Editing a nanobody against a HicA family toxin

The target is a type II toxin-antitoxin system HicA family toxin from Planctomycetota, possibly one domain of it: MKEQVSFEEVLELFESHGWKLQKIYESYRVFVKQGELPWLIPVHDKKVDAEYVKKFKEFLEDRGEIQGT

The starting binder is a nanobody (VHH): QVQLVESGGGVVQPGRSLRLSCAASGSIFNVVVMGWYRQAPGKQRELVASIISAIDYTNYADSVKGRFTISRDNSKNTMYLQMNSLKPEDTAVYYCYALKLYPLSPTRIRLERYWGQGTQVTVSS

Modelled complex:
């Protein structure tokens, strides 16, 4: 079971839904979108805990931006 | 725990200004985001403005852009919302919020959200 994903995958996921990497703050990447609360994503050795991908996809599903399968 | 106390609400005529304040106290280390939501009667709560002081980032709802300004005075642990050119559609209860970051490991954090009790803003002729 994959427990981590590359930051590049995370960046592509956020950008494909209109989020921008605003800035790096310490070990966190701050993603922003107009009218939305920011997401702070911890990155270590260019990897992200896969739970953040799951949480972001759940957020998108709850808003109707993607369909769950 | 973080406690948030709003002040500065009131009743004003259209075109006038108000300044809301939100004083933060308690365990405020690692409060990384602060901002304002509002809720008008019969409407869903909406994000008005947010600030991430550490990166000099502010964000505004389209409906308030150019009229409202969020700022933070770190010496007083107080956030402000300057509301200019107020309109009847700005009438709402305004809630201060804060996000506190808990680093759990190099790859995990938890964000806790804290809310104030709300302050009423009424814009009416």
């Amino acid at each position: 079971m994959k427990e981590q994903v590359s930051f590049e995958e995370v960046l592509e996921l956020f950008e494909s839904h209109g989020w921008k990497l605003q800035k790096i703050y310490e070990s966190y990447r701050v993603f922003v979108k107009q009218g939305e609360l920011p997401w702070l994503i911890p990155v270590h050795d260019k990897k992200v805990d896969a739970e953040y991908v799951k949480k972001f996809k759940e957020f998108l599903e709850d808003r109707g931006e993607i369909q769950g399968t | 725990q973080v406690q948030l106390v709003e002040s500065g609400g009131g009743v004003v005529q259209p075109g006038r200004s108000l300044r809301l304040s939100c004083a933060a106290s308690g365990s405020i280390f690692n409060v990384v985001v602060m901002g304002w939501y509002r809720q008008a009667p019969g409407k869903q709560r909406e994000l008005v403005a947010s600030i991430i002081s550490a990166i000099d980032y502010t964000n505004y709802a389209d409906s308030v852009k150019g009229r409202f300004t969020i700022s933070r005075d770190n010496s007083k642990n107080t956030m402000y919302l300057q509301m200019n050119s107020l309109k009847p559609e700005d009438t709402a209860v305004y809630y201060c919020y804060a996000l506190k970051l808990y680093p759990l490991s190099p790859t995990r954090i938890r964000l806790e959200r804290y809310w104030g009790q709300g302050t009423q803003v009424t814009v009416s002729s």

The site spans several target strands, which present Tyr25, Tyr28, Val30, Leu40 and Pro42. Nearby are a target loop from Lys33 to Pro38 and a polar patch with His44, Asp49 and Glu51. The nanobody uses all three of its binding loops (CDR1, CDR2 and CDR3) and some framework. Numbering is sequential along each chain, with no antibody scheme applied.

Every structure here, and every gain, loss or neutral effect, is a computational estimate rather than a measurement. Each round edits the current lead, the best binder so far.

Q: Binder Pro106 in CDR3 rests against target His44. What does Pro106→Glu do?

A: Predicted binding is about the same. Glutamate keeps the contact and adds a hydrogen bond to His44, whose benefit may be offset by the cost of shedding water. The starting design remains the current lead.

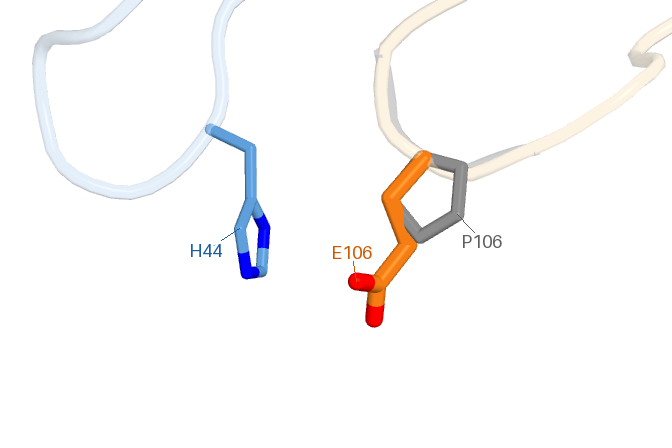
Pro106→Glu beside target His44, with the old side chain gray, the new one orange and the target in blue. Each close-up shows one of several predicted models, with close polar atoms joined by dashes; only those that persist from model to model count as bonds in the text.

Q: In CDR3, Pro103 grazes target Tyr28, and Arg108 forms a salt bridge with target Asp49. How does Pro103→Gly/Arg108→Ala fare?

A: The pair is computed to be highly unfavorable, and no reliable bound arrangement emerges. Alanine cannot form the salt bridge, and glycine may loosen the loop. Either could be responsible.

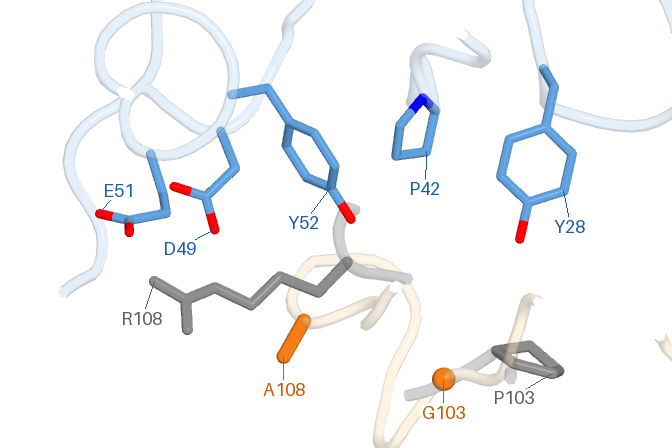
Pro103→Gly/Arg108→Ala near target Tyr28, Asp49 and Glu51.

Q: Binder Tyr57 lies against the target's Gln22 and Val32, while binder Arg113 just brushes target Leu37. What about Tyr57→Leu/Arg113→Ile?

A: Predicted binding is far weaker, and the binder's placement becomes uncertain. Leucine may be a poor substitute for the broad ring, though the effect of losing Arg113 cannot be separated out.

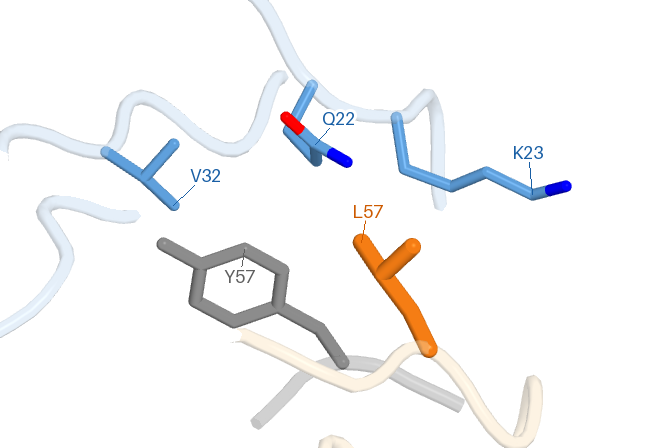
Tyr57→Leu with target Gln22, Lys23 and Val32.

Q: In CDR2, Ile52 touches target Pro38, and Ile55 meets target Lys23, Tyr25 and Val30. What follows from Ile52→Thr/Ile55→Phe?

A: Much weaker predicted binding, with no dependable model of the complex. Threonine offers less nonpolar surface, and phenylalanine might crowd its neighbors, but neither edit is tested alone.

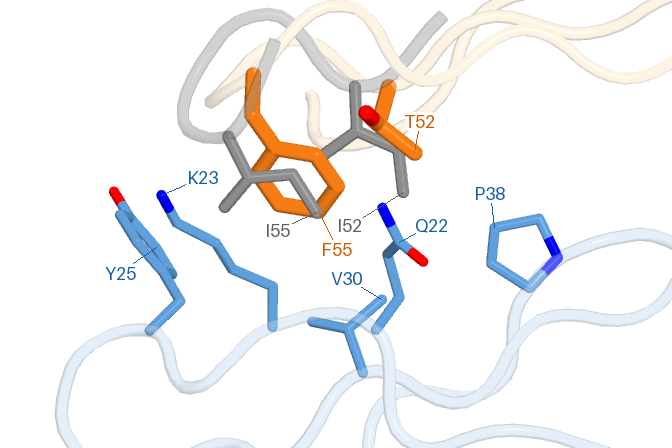
Ile52→Thr/Ile55→Phe among target Lys23, Tyr25, Val30 and Pro38.

Q: Binder Val33 in CDR1 also sits on target Pro38. What is the effect of Val33→Thr?

A: This single edit is computed to be very unfavorable, leaving no trustworthy pose. Threonine has nearly valine's shape but trades a methyl for a hydroxyl, which suggests that the spot beside the proline ring needs a nonpolar side chain.

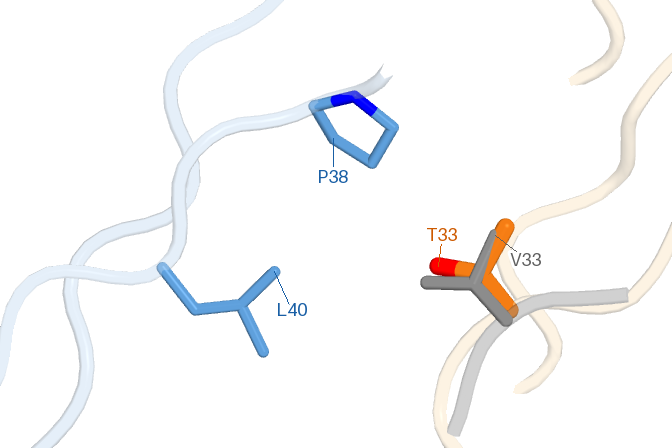
Val33→Thr next to target Pro38 and Leu40.

Q: What happens when Ile52, the CDR2 contact with target Pro38, gets the edit Ile52→Phe?

A: Predicted binding is stronger, and this becomes the current lead. The ring lies against target Tyr25, Val30 and Leu40 instead of Pro38, and binder Arg108 gains contact with target Glu51. The larger side chain probably covers a hydrophobic patch that isoleucine does not reach.

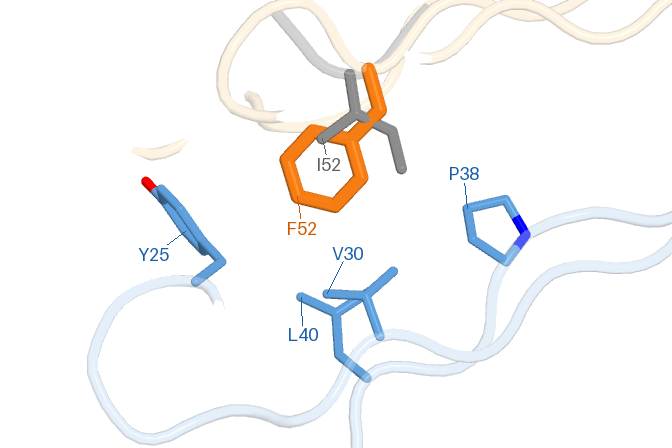
Ile52→Phe with target Tyr25, Val30, Pro38 and Leu40.

Q: Binder Val33 touches target Pro38, and binder Thr107 touches target His44. How does Val33→Ile/Thr107→His turn out?

A: The pair is computed to be favorable, and both edits carry forward. Ile33 stays on Pro38, which binder Tyr57 now reaches too. His107 keeps the His44 contact and adds a hydrogen bond to its backbone. Fuller nonpolar packing, the new bond or both may account for the gain.

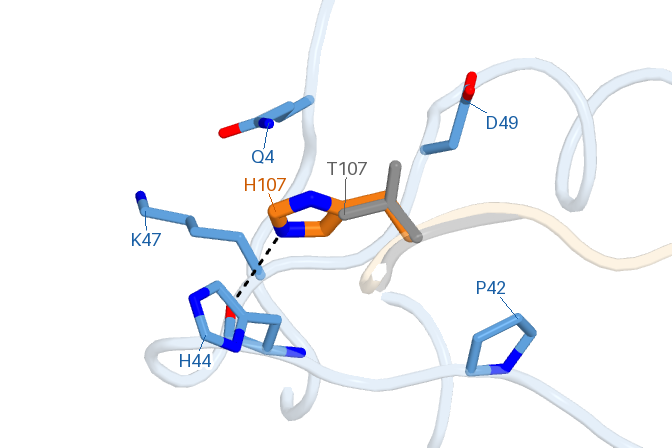
Thr107→His near target Pro42, His44 and Lys47.

Q: Binder Leu101 leans on target Tyr28. Binder Arg108 pairs with target Asp49, touches Glu51 and lies near the target's like-charged Lys2. What does Leu101→Val/Arg108→Lys bring?

A: Predicted binding hardly moves, so the current lead stays. Val101 still meets Tyr28, Lys108 bridges to both acids, and binder His107 and Ile109 gain contact with target Lys47 and Tyr52, respectively. The contacts do not explain why no advantage results.

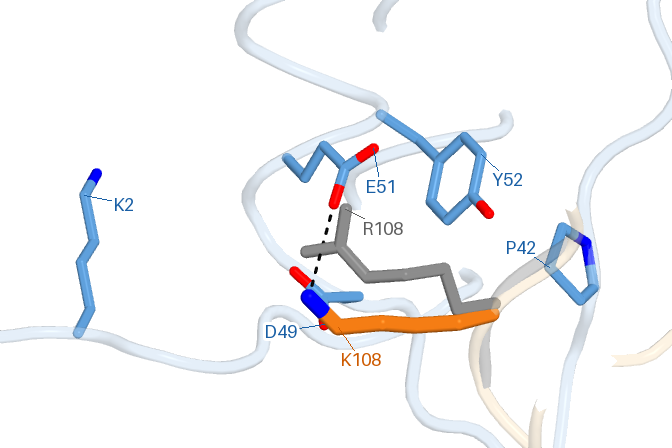
Arg108→Lys with target Lys2, Asp49 and Glu51.

Q: Binder Ala54 touches target Tyr25. Binder Asn59 rests on target Gln34 and hydrogen bonds to the backbone of the target's Lys33, Gly35 and Glu36. What comes of Ala54→Trp/Asn59→Leu?

A: Predicted binding is far weaker. Trp54 reaches target Tyr25 and Leu40, but binder Phe52 loses Tyr25 and binder Ile55 loses target Val30. Leu59, whose side chain cannot hydrogen bond, only skims the target loop. Crowding by tryptophan and loss of a polar anchor are both plausible causes.

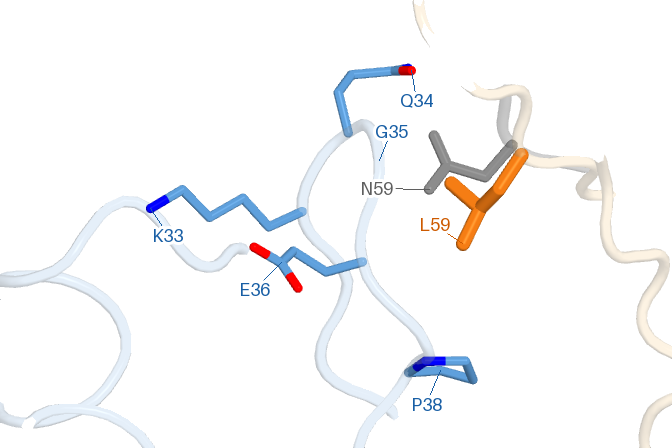
Asn59→Leu beside target Lys33, Gln34, Gly35 and Glu36.

Q: In the current lead, the binder's Val32 meets target Tyr25, and its Tyr57 meets the target's Gln22, Val32 and Pro38. How does Val32→Thr/Tyr57→Phe compare?

A: It is computed to be unfavorable. Thr32 scarcely reaches Tyr25, while Phe57 keeps the same partners. Poorer packing by the polar threonine is a likely reason, although the missing tyrosine hydroxyl could also matter.

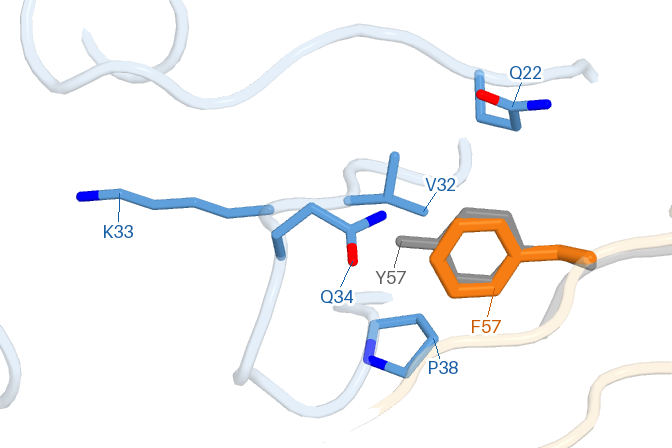
Tyr57→Phe with target Gln22, Val32 and Pro38.

Q: Binder Val32 and Leu101 contact target Tyr25 and Tyr28, respectively. What about Val32→Leu/Leu101→Val?

A: Predicted binding is stronger, and both edits join the current lead. Each residue keeps its tyrosine, while binder His107 picks up target Lys47 and binder Ile109 settles against target Tyr52. Those gains also appeared in the earlier round with Val101, so it may let CDR3 shift, while Leu32 may fit Tyr25 better. Neither edit is isolated.

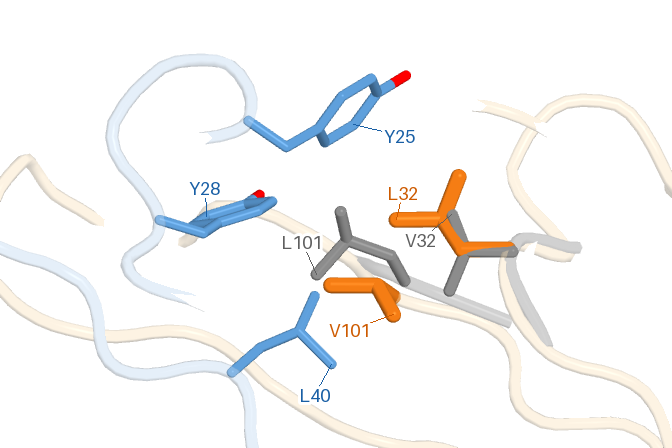
Val32→Leu/Leu101→Val with target Tyr25, Tyr28 and Leu40.

Q: Binder Ile33 sits on target Pro38, and binder Arg108 touches target Asp49 and Glu51, forming a salt bridge with Asp49. What does Ile33→Arg/Arg108→Lys do?

A: The combination is computed to be strongly unfavorable, and the binder cannot be placed with confidence. Since Lys108 was tolerated earlier, suspicion falls on the long, charged arginine beside Pro38.

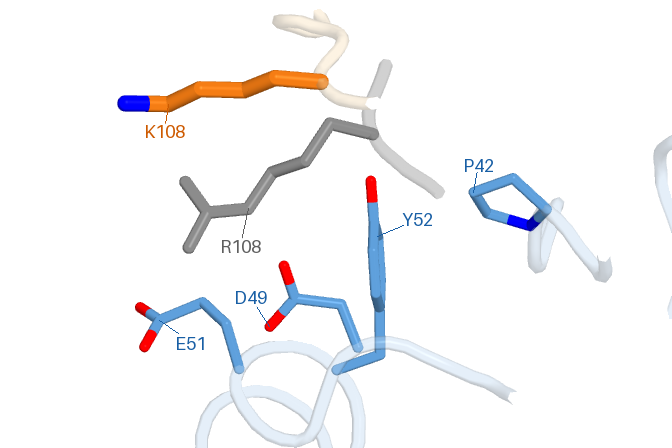
Arg108→Lys laid onto the earlier design's pose, near target Asp49 and Glu51.

Q: What if binder Ile33, against target Pro38, takes a negative charge through Ile33→Glu?

A: Predicted binding is much weaker, again without a reliable pose. Together with the threonine and arginine results, this suggests that burying a polar or charged group here is costly.

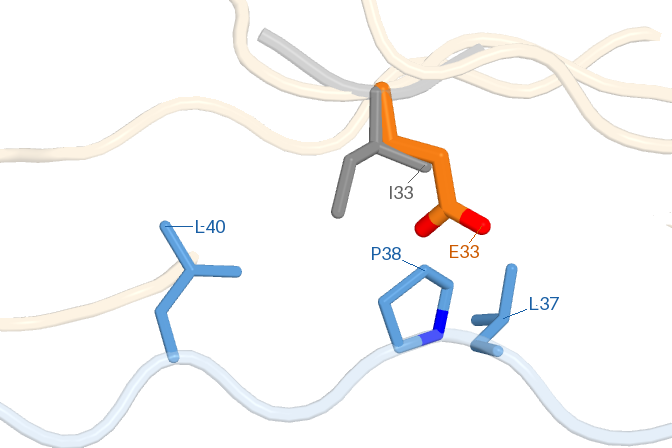
Ile33→Glu laid onto the earlier design's pose, with target Leu37, Pro38 and Leu40.

Q: Binder Arg108 bridges to target Asp49 and touches Glu51. What does Arg108→Lys do alone?

A: It is computed to be roughly neutral and is not kept. Lysine forms its salt bridge with Glu51 instead, so either acid seems an adequate partner. This also points to Arg33 as the cause of the loss two rounds ago.

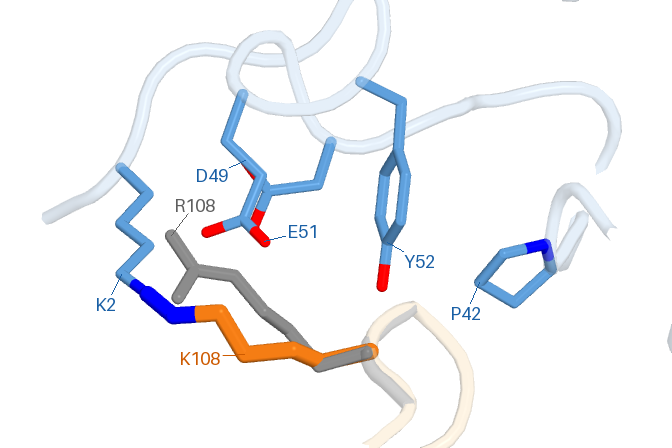
Arg108→Lys among target Lys2, Asp49, Glu51 and Tyr52.

Q: Binder Tyr97 lies against target Leu37, and binder Arg108 pairs with target Asp49. How does Tyr97→Val/Arg108→Lys fare?

A: Predicted binding is essentially unchanged, and the current lead stands. Lys108 holds Asp49, but Val97 has no lasting target contact and binder Ile109 loses target Leu40. Binder Leu99 takes over at Leu37 and binder Leu47 reaches target Gly35, which may compensate.

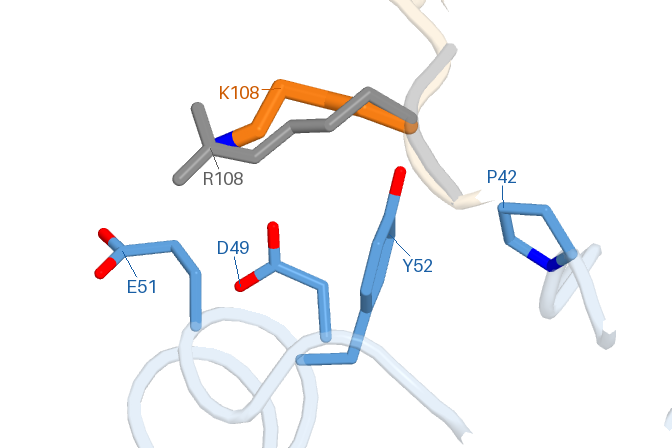
Arg108→Lys near target Pro42, Asp49 and Glu51.

Q: Binder Tyr97 touches target Leu37. Binder Ile109 nestles among target Tyr28, Leu40, Pro42 and Tyr52, with a backbone hydrogen bond to Tyr52. What follows from Tyr97→Ser/Ile109→Leu?

A: Weaker predicted binding. Ser97 makes no steady contact, and Leu109 keeps the hydrogen bond but no longer packs against Tyr52. Binder Tyr60 also loses its backbone bond to target Gln34. Removing Tyr97 was tolerated in the previous round, so isoleucine's shape may matter at 109, though serine could contribute.

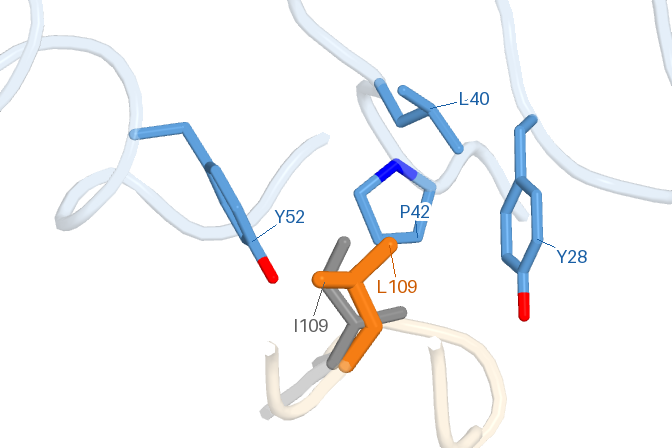
Ile109→Leu with target Tyr28, Leu40, Pro42 and Tyr52.

Q: Binder Arg108 meets target Asp49 and Glu51, while its neighbor Arg110 has no consistent target partner. What is the effect of Arg108→Lys/Arg110→Leu?

A: Predicted binding stays about level, and neither edit is adopted. Lys108 preserves the Asp49 salt bridge and Leu110 finds no partner either, so the interface probably changes little.

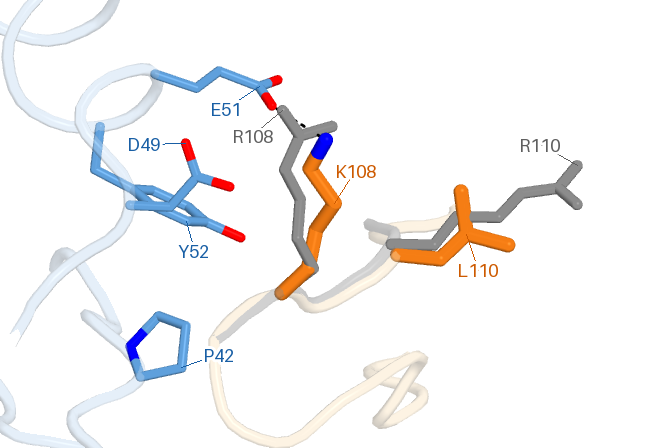
Arg108→Lys/Arg110→Leu with target Asp49, Glu51 and Tyr52.

Q: Binder Phe52 covers target Tyr25, Val30 and Leu40, and binder Arg108 pairs with target Asp49. What comes of Phe52→Asp/Arg108→Leu?

A: The edits are computed to be highly unfavorable, and no convincing complex is found. They put a charge at a hydrophobic patch and a hydrophobic group beside two acids, and either mismatch could be to blame.

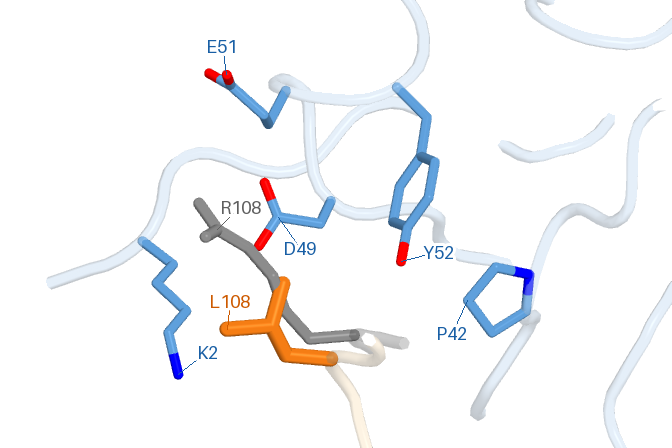
Arg108→Leu near target Lys2, Asp49 and Glu51.

Q: Binder Phe29 in CDR1 has no stable target contact, while binder Arg108 meets target Asp49 and Glu51. How does Phe29→Asp/Arg108→Lys turn out?

A: There is little difference in predicted binding, and the current lead is retained. Lys108 bridges to both acids. Asp29 does not engage the target, which is probably why its charge is tolerated.

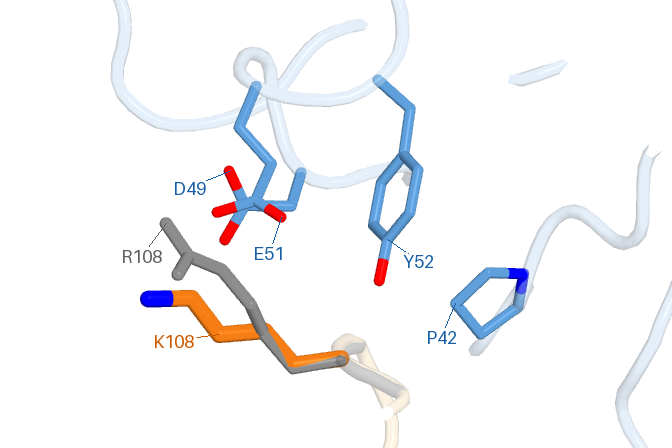
Arg108→Lys with target Pro42, Asp49, Glu51 and Tyr52.

The best design overall carries Val32→Leu/Val33→Ile/Ile52→Phe/Leu101→Val/Thr107→His. Its predicted binding is far stronger than the starting design's, and its interface is modelled with confidence.

Its sequence is: QVQLVESGGGVVQPGRSLRLSCAASGSIFNVLIMGWYRQAPGKQRELVASIFSAIDYTNYADSVKGRFTISRDNSKNTMYLQMNSLKPEDTAVYYCYALKVYPLSPHRIRLERYWGQGTQVTVSS

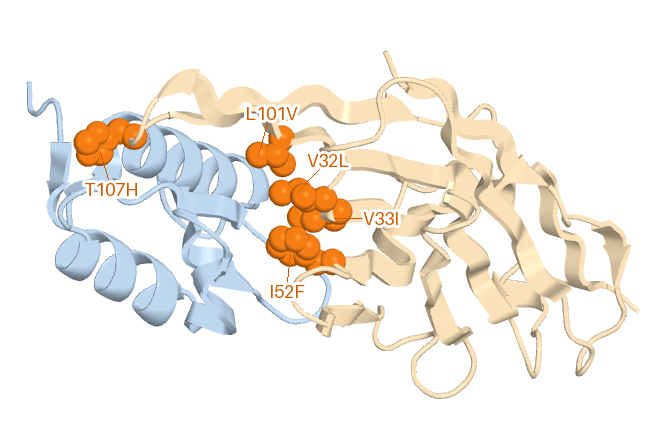
The whole final complex, with the target pale blue, the binder pale orange and side chains that differ from the start as orange spheres.

Against this target, the predictions favor nonpolar side chains over the strands and Pro38. The clearest case is binder Phe52 on target Tyr25, Val30 and Leu40. Around it, the binder places Leu32 and Ile55 on target Tyr25, Ile33 and Tyr57 on target Pro38, Val101 on target Tyr28, and Ile109 among target Tyr28, Leu40, Pro42 and Tyr52.

At the polar parts of the site, they favor binder Asn59 hydrogen bonding to the target's Gln34 loop, binder His107 bonding to the backbone of target His44, and arginine or lysine at binder position 108 facing target Asp49 and Glu51. Binder positions 29, 106 and 110 tolerate the edits tried, and 97 accepts valine.

Above all, the predictions argue against polar or charged residues at binder position 33. On the less certain evidence of paired edits, they also discourage polar residues at 32 and 52, large rings at 54 and 55, leucine at 57, 59 or 109, and removing the positive charge at 108.